The target was small ribosomal subunit protein uS3 from a Candidatus Parcubacteria bacterium.

Target sequence: MGQKVHPTAFRIGQTTNWISRWFTSRMYRKFLAQDVALRRFLAAKTDKAGIAKVEIERSGATTTVIISTSRPGVLVGRGGGGIEALKKDFVRLLGAQDREVRVEVREVRRPDSEAPLIAQLVAQELLKRLPFRRVMRQTITKVMQSRDVRGAKIMLSGRLGGSEMSRSEMLQQGQLPLQSLRANIDYAQKHTFTPYGVIGVKVWIYKGEVFDESAKLKGQSSP

Starting nanobody, numbered sequentially along the chain: QVQLVESGGGLVQAGGSLRLSCAASGSISSINSMGWYRQAPGKERELVAAISSGGSTNYADSVKGRFTISRDNAKNTVYLQMNSLKPEDTAVYYCNFNLFSRLPGRYILDLYWGKGTPVTVSS

Predicted complex (target, then binder):
Amino acid sequence: MGQKVHPTAFRIGQTTNWISRWFTSRMYRKFLAQDVALRRFLAAKTDKAGIAKVEIERSGATTTVIISTSRPGVLVGRGGGGIEALKKDFVRLLGAQDREVRVEVREVRRPDSEAPLIAQLVAQELLKRLPFRRVMRQTITKVMQSRDVRGAKIMLSGRLGGSEMSRSEMLQQGQLPLQSLRANIDYAQKHTFTPYGVIGVKVWIYKGEVFDESAKLKGQSSP
Amino acid sequence: QVQLVESGGGLVQAGGSLRLSCAASGSISSINSMGWYRQAPGKERELVAAISSGGSTNYADSVKGRFTISRDNAKNTVYLQMNSLKPEDTAVYYCNFNLFSRLPGRYILDLYWGKGTPVTVSS
């Protein structure tokens, strides 16, 4: 219920978070449609790559697609052949009017603190038919071991354990100040398709407060 | 900064031949693939031919058997040998290069385009 205090929550791609809305804050309907198509394509094609974030930047005639992944070798391929194939697909999806497309793949340094990757992990473990409470406990423990994580929450919804009725269950450790404007909370959701139906996976990871560096420096230099 | 310079275009009679070349200069890291595109007046730019770093080629159906793409890695140059030219081959021809960079924790593919060289095939 109160988990929807972040108005940037997004329905695009089950592994995609809301960071892309900040890069395109002056939204044109055409650019938004392109962003949705690109993110959907990446979610469908590269589930095995462990994609944490997709950023799209537009400057002049150049569109840059930045993909953060835990397994860059899957996307890049031998000699960059994979990243070239991705660029070709991106040009097709963007309608070729953007002739300058740059593709960048970045390796994620802390996979256990990236909510999209944790949501993917939980979804995969549920498909292996592991007990869902065990998955939740083991996963939240793993997330909390990362030094930049101060709190985490996992919520599963659906026919948990193959039950006849859908329900939601959650597990939380540490702090999760969802109403704080300064809180750095990484959120993701993913749907997983079991023989019993769809299970929704939601993950929140709190990484501490974010301070504006310019405002922080000015405050410290006052007098 | 990479600069692409095309040459070899011009006017030729139907059935004739031309050889286009496109050389890259400047700060060249690793050139992955190279290609030729063309744009006729009032039409969209279309792929003509592409060649990978390993030498694998790809051709548009309209030019298969008539055009041959090749590359010289020592000179950072791509070539397009155009034989049996037809009036419908009349267009501005553009080269492009895909440059692949490996940096710590980052992999980048940048695309560069030439300025184009006009080719006119008279009947």

All structures and changes in binding described here were computed, not measured.

Trial 1 put leucine in place of Asn32 in the binder's CDR1 and histidine in place of Asn98 in CDR3. The predicted call: better. Asn32 had hydrogen-bonded to the target's Glu84 and Gly79 backbone, whereas leucine lay against Gly80 and Glu84. Asn98 had only grazed the target, but histidine reached its Lys87 and Asp98 with hydrogen bonds. Either mutation could have supplied the gain, and both passed into the current lead.

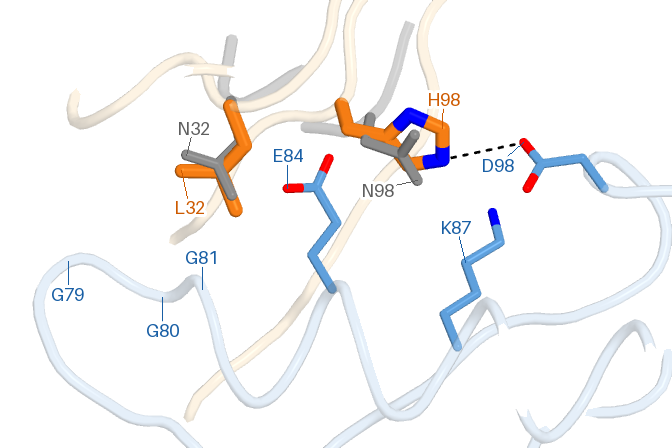
Leucine in place of Asn32 and histidine in place of Asn98, with old side chains gray, new ones orange, and target residues, including Gly80, Glu84, Lys87 and Asp98, blue. Each close-up shows one of several predicted models, with close polar atoms joined by dashes; the text counts only contacts that most of the models share.

In trial 2, aspartate in place of the binder's His98 made the predicted interaction stronger than the current lead's. The histidine's hydrogen bonds gave way to a salt bridge with Lys87 on a target helix, and the binder's Ser53 gained hydrogen bonds to target Glu84. A negative charge probably suited the positive lysine better than a mostly neutral ring did. Asp98 was carried forward.

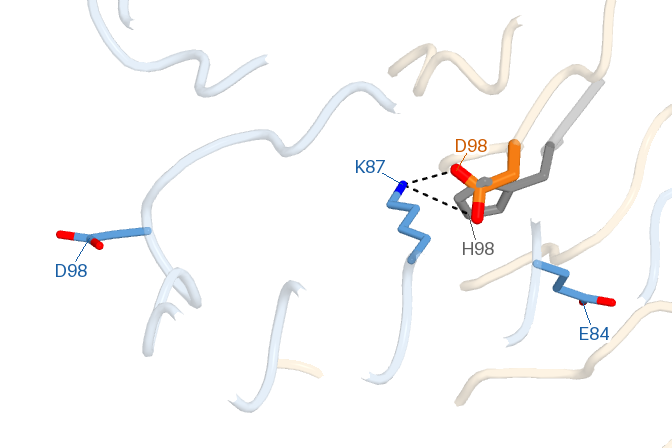
Aspartate in place of His98, beside target Glu84, Lys87 and Asp98.

In trial 3, the variant with aspartate in place of Ser33 in CDR1 was predicted to perform worse than the current lead. Serine had hydrogen-bonded to target Glu84 through both side chain and backbone. Aspartate found a salt bridge to target Lys88, but it brought a negative charge up to Glu84, and the bonds from both serines, 33 and 53, disappeared. The new ion pair apparently could not cover those costs, and serine stayed.

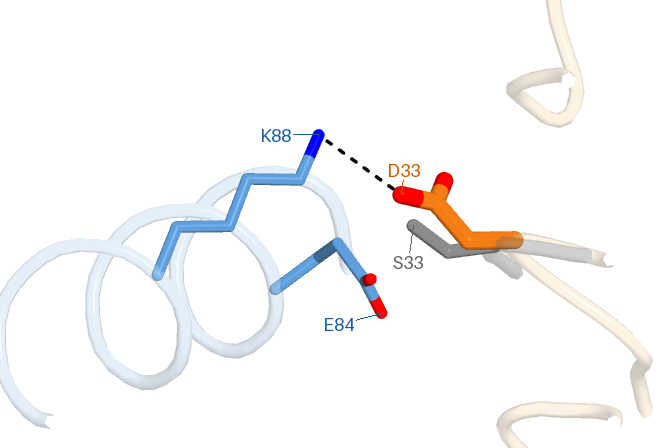
Aspartate in place of Ser33, with target Glu84 and Lys88.

When trial 4 introduced aspartate in place of Ser52 in CDR2 and isoleucine in place of Tyr107 in CDR3, the modelled complex was weaker. Ser52 had only brushed target Glu84; aspartate paired with Lys88 but again sat near that like charge. Tyrosine had covered the target's Pro72, Val76 and Val105, while the smaller isoleucine kept only Val76 and the backbone bond to Val105. Repulsion and lost nonpolar contact were both plausible causes, and neither mutation was kept.

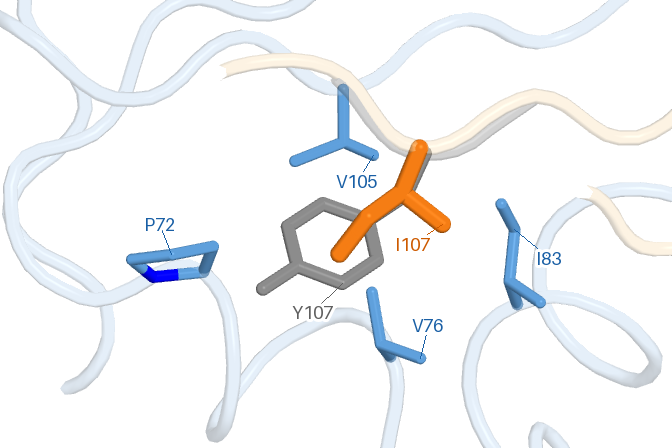
Isoleucine in place of Tyr107, with target Pro72, Val76, Ile83 and Val105.

Trial 5 entered four binder mutations: aspartate in place of Ser33, tyrosine in place of Phe100, serine in place of Tyr107 and isoleucine in place of Leu109. The prediction was a large regression from the current lead. The variant could not be placed reliably on the target, so its contacts were unknown. The original CDR3 residues had covered a nonpolar patch around target Val76 and Ile83, and disturbing them together, on top of the already unfavorable Asp33, may have removed too much support.

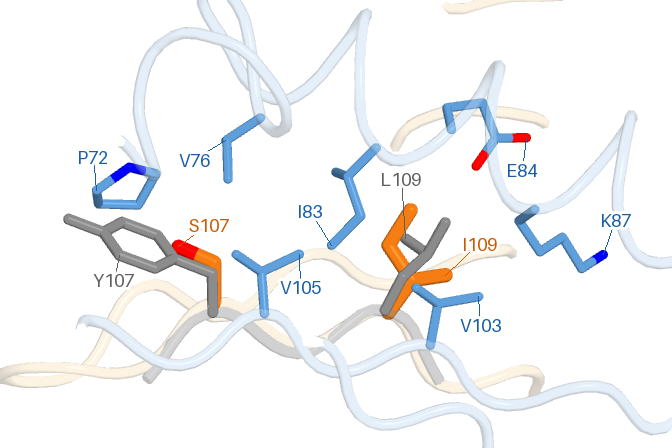
Isoleucine in place of Leu109 and serine in place of Tyr107, near target Pro72, Val76, Ile83 and Lys87.

Trial 6 tried tryptophan in place of Asp98 and histidine in place of Ile108, both in the binder's CDR3. The computed call: far worse. Tryptophan leaned on target Lys87 and Phe90 but could not form the salt bridge, and hydrogen bonds from the binder's Ser33 and Ser53 to Glu84 were lost. Histidine kept isoleucine's contact with target Glu104 and added a hydrogen bond. The contacts pointed more toward position 98, although the two mutations were not separated.

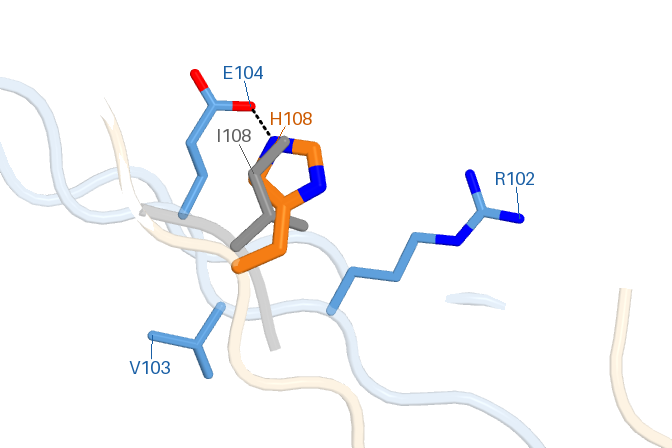
Histidine in place of Ile108, with target Arg102, Val103 and Glu104.

Relative to the current lead, trial 7, with aspartate in place of the binder's Leu32 and isoleucine in place of Tyr107, weakened the predicted interaction. Leucine had rested against target Gly80 and Glu84, whereas aspartate held no lasting contact. The binder shifted, and Ser33 lost its bonds to Glu84. Isoleucine again gave up the tyrosine's contacts with target Pro72 and Val105 while keeping the backbone bond. Both trials with Ile107 also put an acid near Glu84, so its own cost remained uncertain.

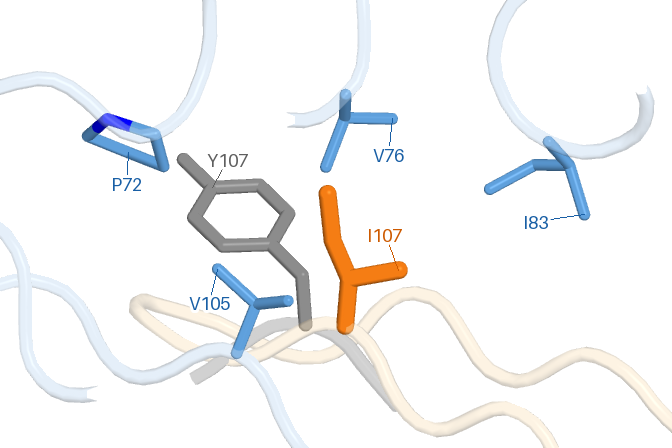
Isoleucine in place of Tyr107, near target Pro72, Val76, Ile83 and Val105.

In trial 8, the variant with isoleucine in place of Thr57 in CDR2 performed about on par with the current lead in the prediction. Neither residue made a persistent contact with the target, so the extra hydrophobicity presumably had nothing to act on. Threonine was retained.

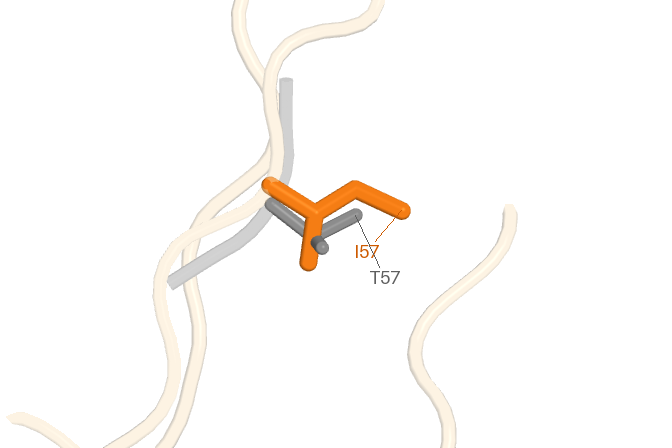
Isoleucine in place of Thr57, with no target residue near enough to be drawn.

When glutamine was introduced in place of the binder's Asp98 in trial 9, the complex was predicted to be weaker. Glutamine still touched target Lys87, but offered a neutral hydrogen bond where there had been a salt bridge. Bonds from the binder's Ser33 and Ser53 to Glu84 were lost too. Aspartate had now outperformed both histidine and glutamine in single comparisons, suggesting that its charge, and perhaps its short reach, mattered.

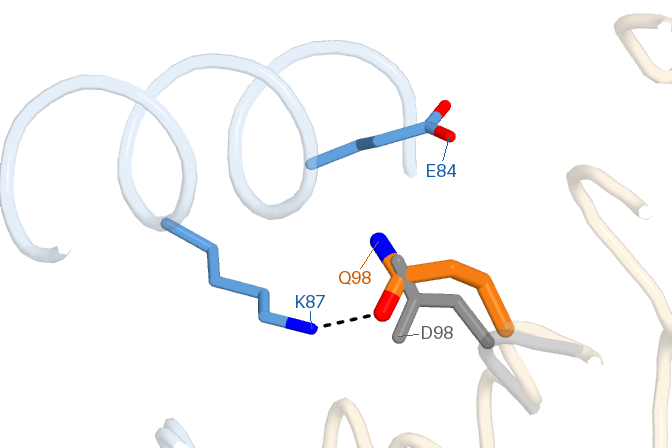
Glutamine in place of Asp98, with target Glu84 and Lys87.

Trial 10 entered glutamate in place of the binder's Met34, threonine in place of Ser52, isoleucine in place of Leu111 and phenylalanine in place of Tyr112. It was a predicted improvement on the current lead. Glu34 and Thr52 stayed clear of the target. In CDR3, Leu111 had touched target Glu100, but isoleucine settled against Lys87 and Val101 and made a backbone hydrogen bond with Val101. Phe112 took over Glu100, where tyrosine had held no contact.

In the framework, Tyr37 gained a hydrogen bond to target Lys87 and Arg45 one to the Ala96 backbone, though the binder's Ser33 and Ser53 lost backbone bonds to Glu84. Longer pairing between CDR3 and the target's strand was a plausible explanation, but no mutation could be credited alone. All four were carried forward.

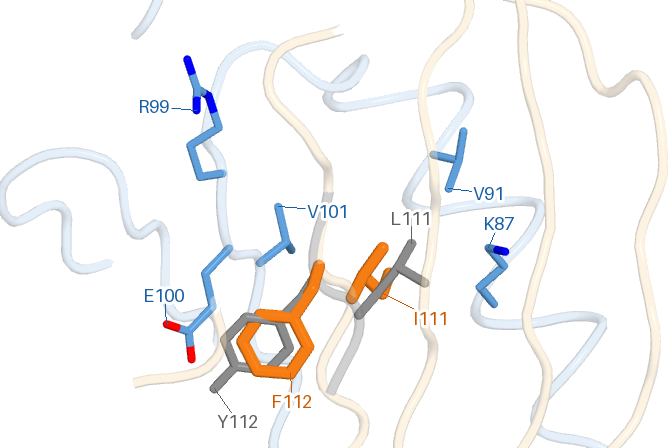
Isoleucine in place of Leu111 and phenylalanine in place of Tyr112, with the old binder laid onto the new pose near target Lys87, Glu100 and Val101.

Trial 11 put serine in place of Asp110 in CDR3. The predicted call: essentially no difference. Aspartate had formed a salt bridge with target Arg102 while lying near the like charge of Glu100, and serine only skimmed these residues. Losing an attraction and a repulsion together may have roughly cancelled out. The current lead kept its aspartate.

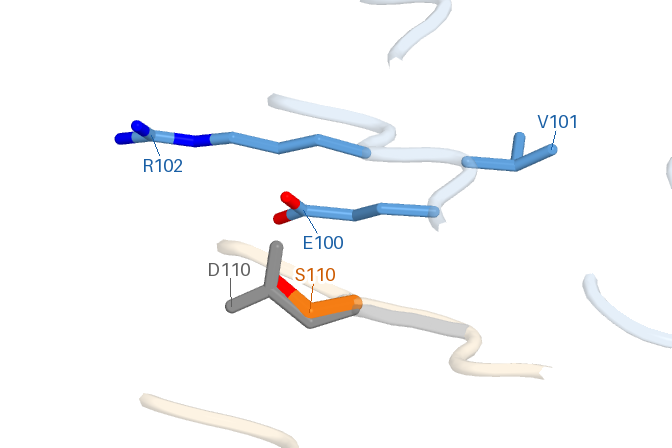
Serine in place of Asp110, with target Glu100, Val101 and Arg102.

Trial 12 placed glycine in place of Asp98, tyrosine in place of Gly105, phenylalanine in place of Ile108 and glycine in place of Phe112, all in CDR3. Relative to the current lead, the predicted interaction was far weaker. No trustworthy binding arrangement emerged, so new contacts could not explain the result. The glycines removed side chains that had engaged target Lys87 and Glu100, and the added rings may have crowded the loop where it had met Arg102, Glu104 and Glu107.

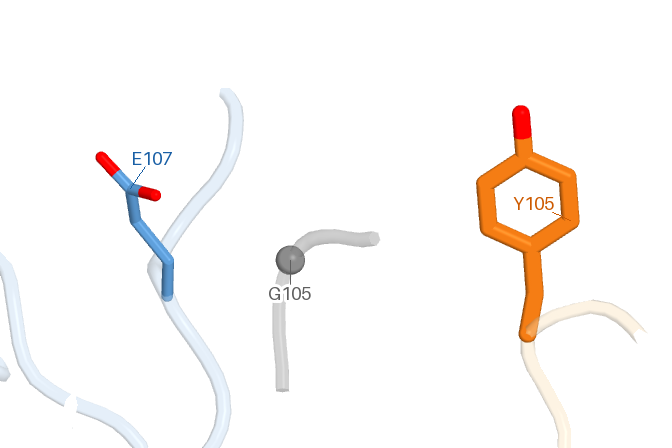
Tyrosine in place of Gly105, with the variant laid onto the earlier design's pose beside target Glu107.

In trial 13, the variant with phenylalanine in place of the binder's Leu109 and leucine in place of Ile111 was expected to perform worse than the current lead. Phenylalanine kept target Ile83 and reached Val76, and both positions preserved their backbone bonds to the strand. However, neither side chain still touched target Lys87, and the framework's hydrogen bonds to Lys87 and Ala96 vanished. Side-chain shape therefore seemed to matter even with the backbone pairing intact.

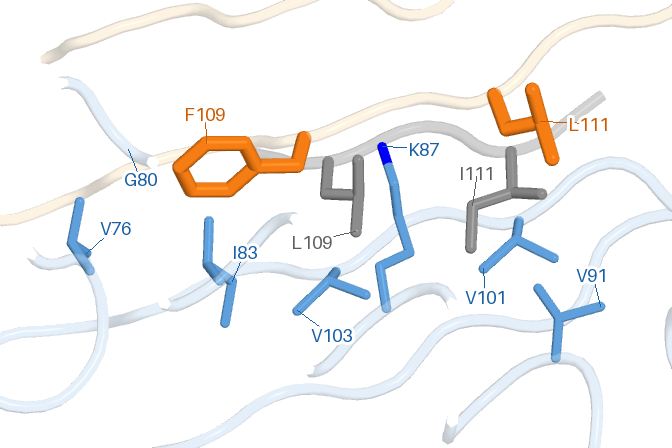
Phenylalanine in place of Leu109 and leucine in place of Ile111, among target Val76, Ile83, Lys87, Val101 and Val103.

When trial 14 introduced leucine in place of both Phe100 and Ile111 in the binder, the computed complex was weaker. Leu100 kept target Ile83 but lost the ring's contact with Gly80. Leu111 moved to target Glu100, giving up Lys87 and the backbone bond to Val101, and the same framework bonds disappeared. The binder's Ser53 regained its bonds to Glu84, apparently without compensating. This supported isoleucine at 111, although leucine was never compared with it alone.

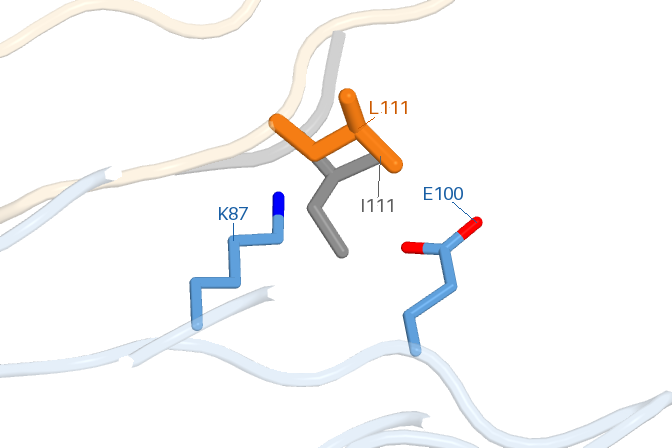
Leucine in place of Ile111, with the old binder laid onto the new pose near target Lys87 and Glu100.

Trial 15 entered asparagine in place of both Asp98 and Gly105, threonine in place of Ile111 and histidine in place of Phe112, all in CDR3. The prediction was a large regression. Asn105 preserved the backbone bond to target Glu107, but Asn98 lost the salt bridge to Lys87. Thr111 hydrogen-bonded to that lysine while letting go of Val101, and His112 left Glu100. With the framework bonds to Lys87 and Ala96 also gone, several losses probably added up.

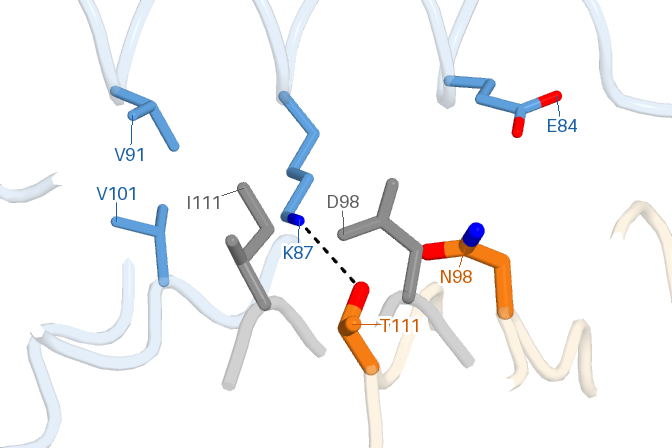
Threonine in place of Ile111 and asparagine in place of Asp98, near target Glu84, Lys87, Val91 and Val101.

Trial 16 tried arginine in place of the binder's Leu109 and leucine in place of Phe112. The predicted call: far worse. Arginine kept target Ile83 and the backbone bond to Val103, and traded contact with Lys87 for a salt bridge to Glu84. Leu112 touched target Glu100 as phenylalanine had. These contacts did not explain so large a drop, though putting a charge into a hydrophobic site beside a lysine may have been costly.

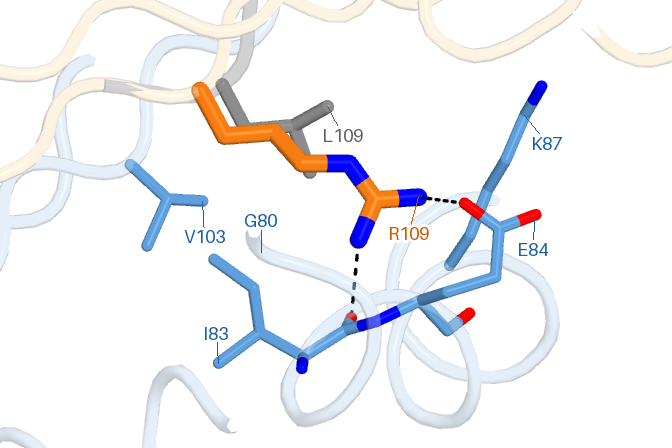
Arginine in place of Leu109, with target Ile83, Glu84, Lys87 and Val103.

The best design overall came from trial 10 and carried Leu32, Glu34, Thr52, Asp98, Ile111 and Phe112. It was predicted to bind far better than the starting nanobody, with a confidently modelled interface.

Final sequence: QVQLVESGGGLVQAGGSLRLSCAASGSISSILSEGWYRQAPGKERELVAAITSGGSTNYADSVKGRFTISRDNAKNTVYLQMNSLKPEDTAVYYCNFDLFSRLPGRYILDIFWGKGTPVTVSS

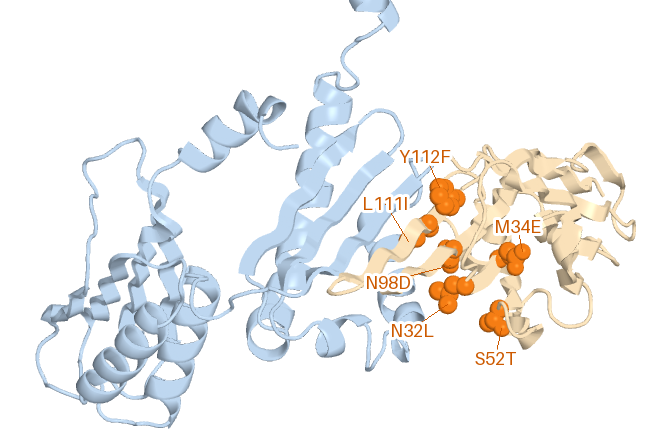
The whole final complex, with the target pale blue, the binder pale orange and the side chains that differ from the start as orange spheres.

The predictions favored a binder whose CDR3 ran along the target's strand, with Gly105, Tyr107, Leu109, Ile111 and the adjoining framework Trp113 making backbone bonds to target Glu107, Val105, Val103, Val101 and Arg99. The neighboring helical surface appeared to want hydrophobic side chains of particular shapes: aromatic rings at binder positions 100 and 107 for target Ile83, Val76 and Pro72, leucine at 109 and isoleucine at 111. These preferences came from combined mutations and were therefore tentative. The clearest preference was for aspartate at binder position 98, paired with target Lys87, which the binder's Tyr37 and Asn96 also hydrogen-bonded. Positions 57 and 110 tolerated the substitutions tried.

The predictions argued against an acid facing target Glu84, especially at binder position 33, against removing the charge at 98, and, less directly, against shrinking the aromatic residues or putting a charge at 109. A new salt bridge did not help in variants that also gave up existing hydrogen bonds or hydrophobic contacts.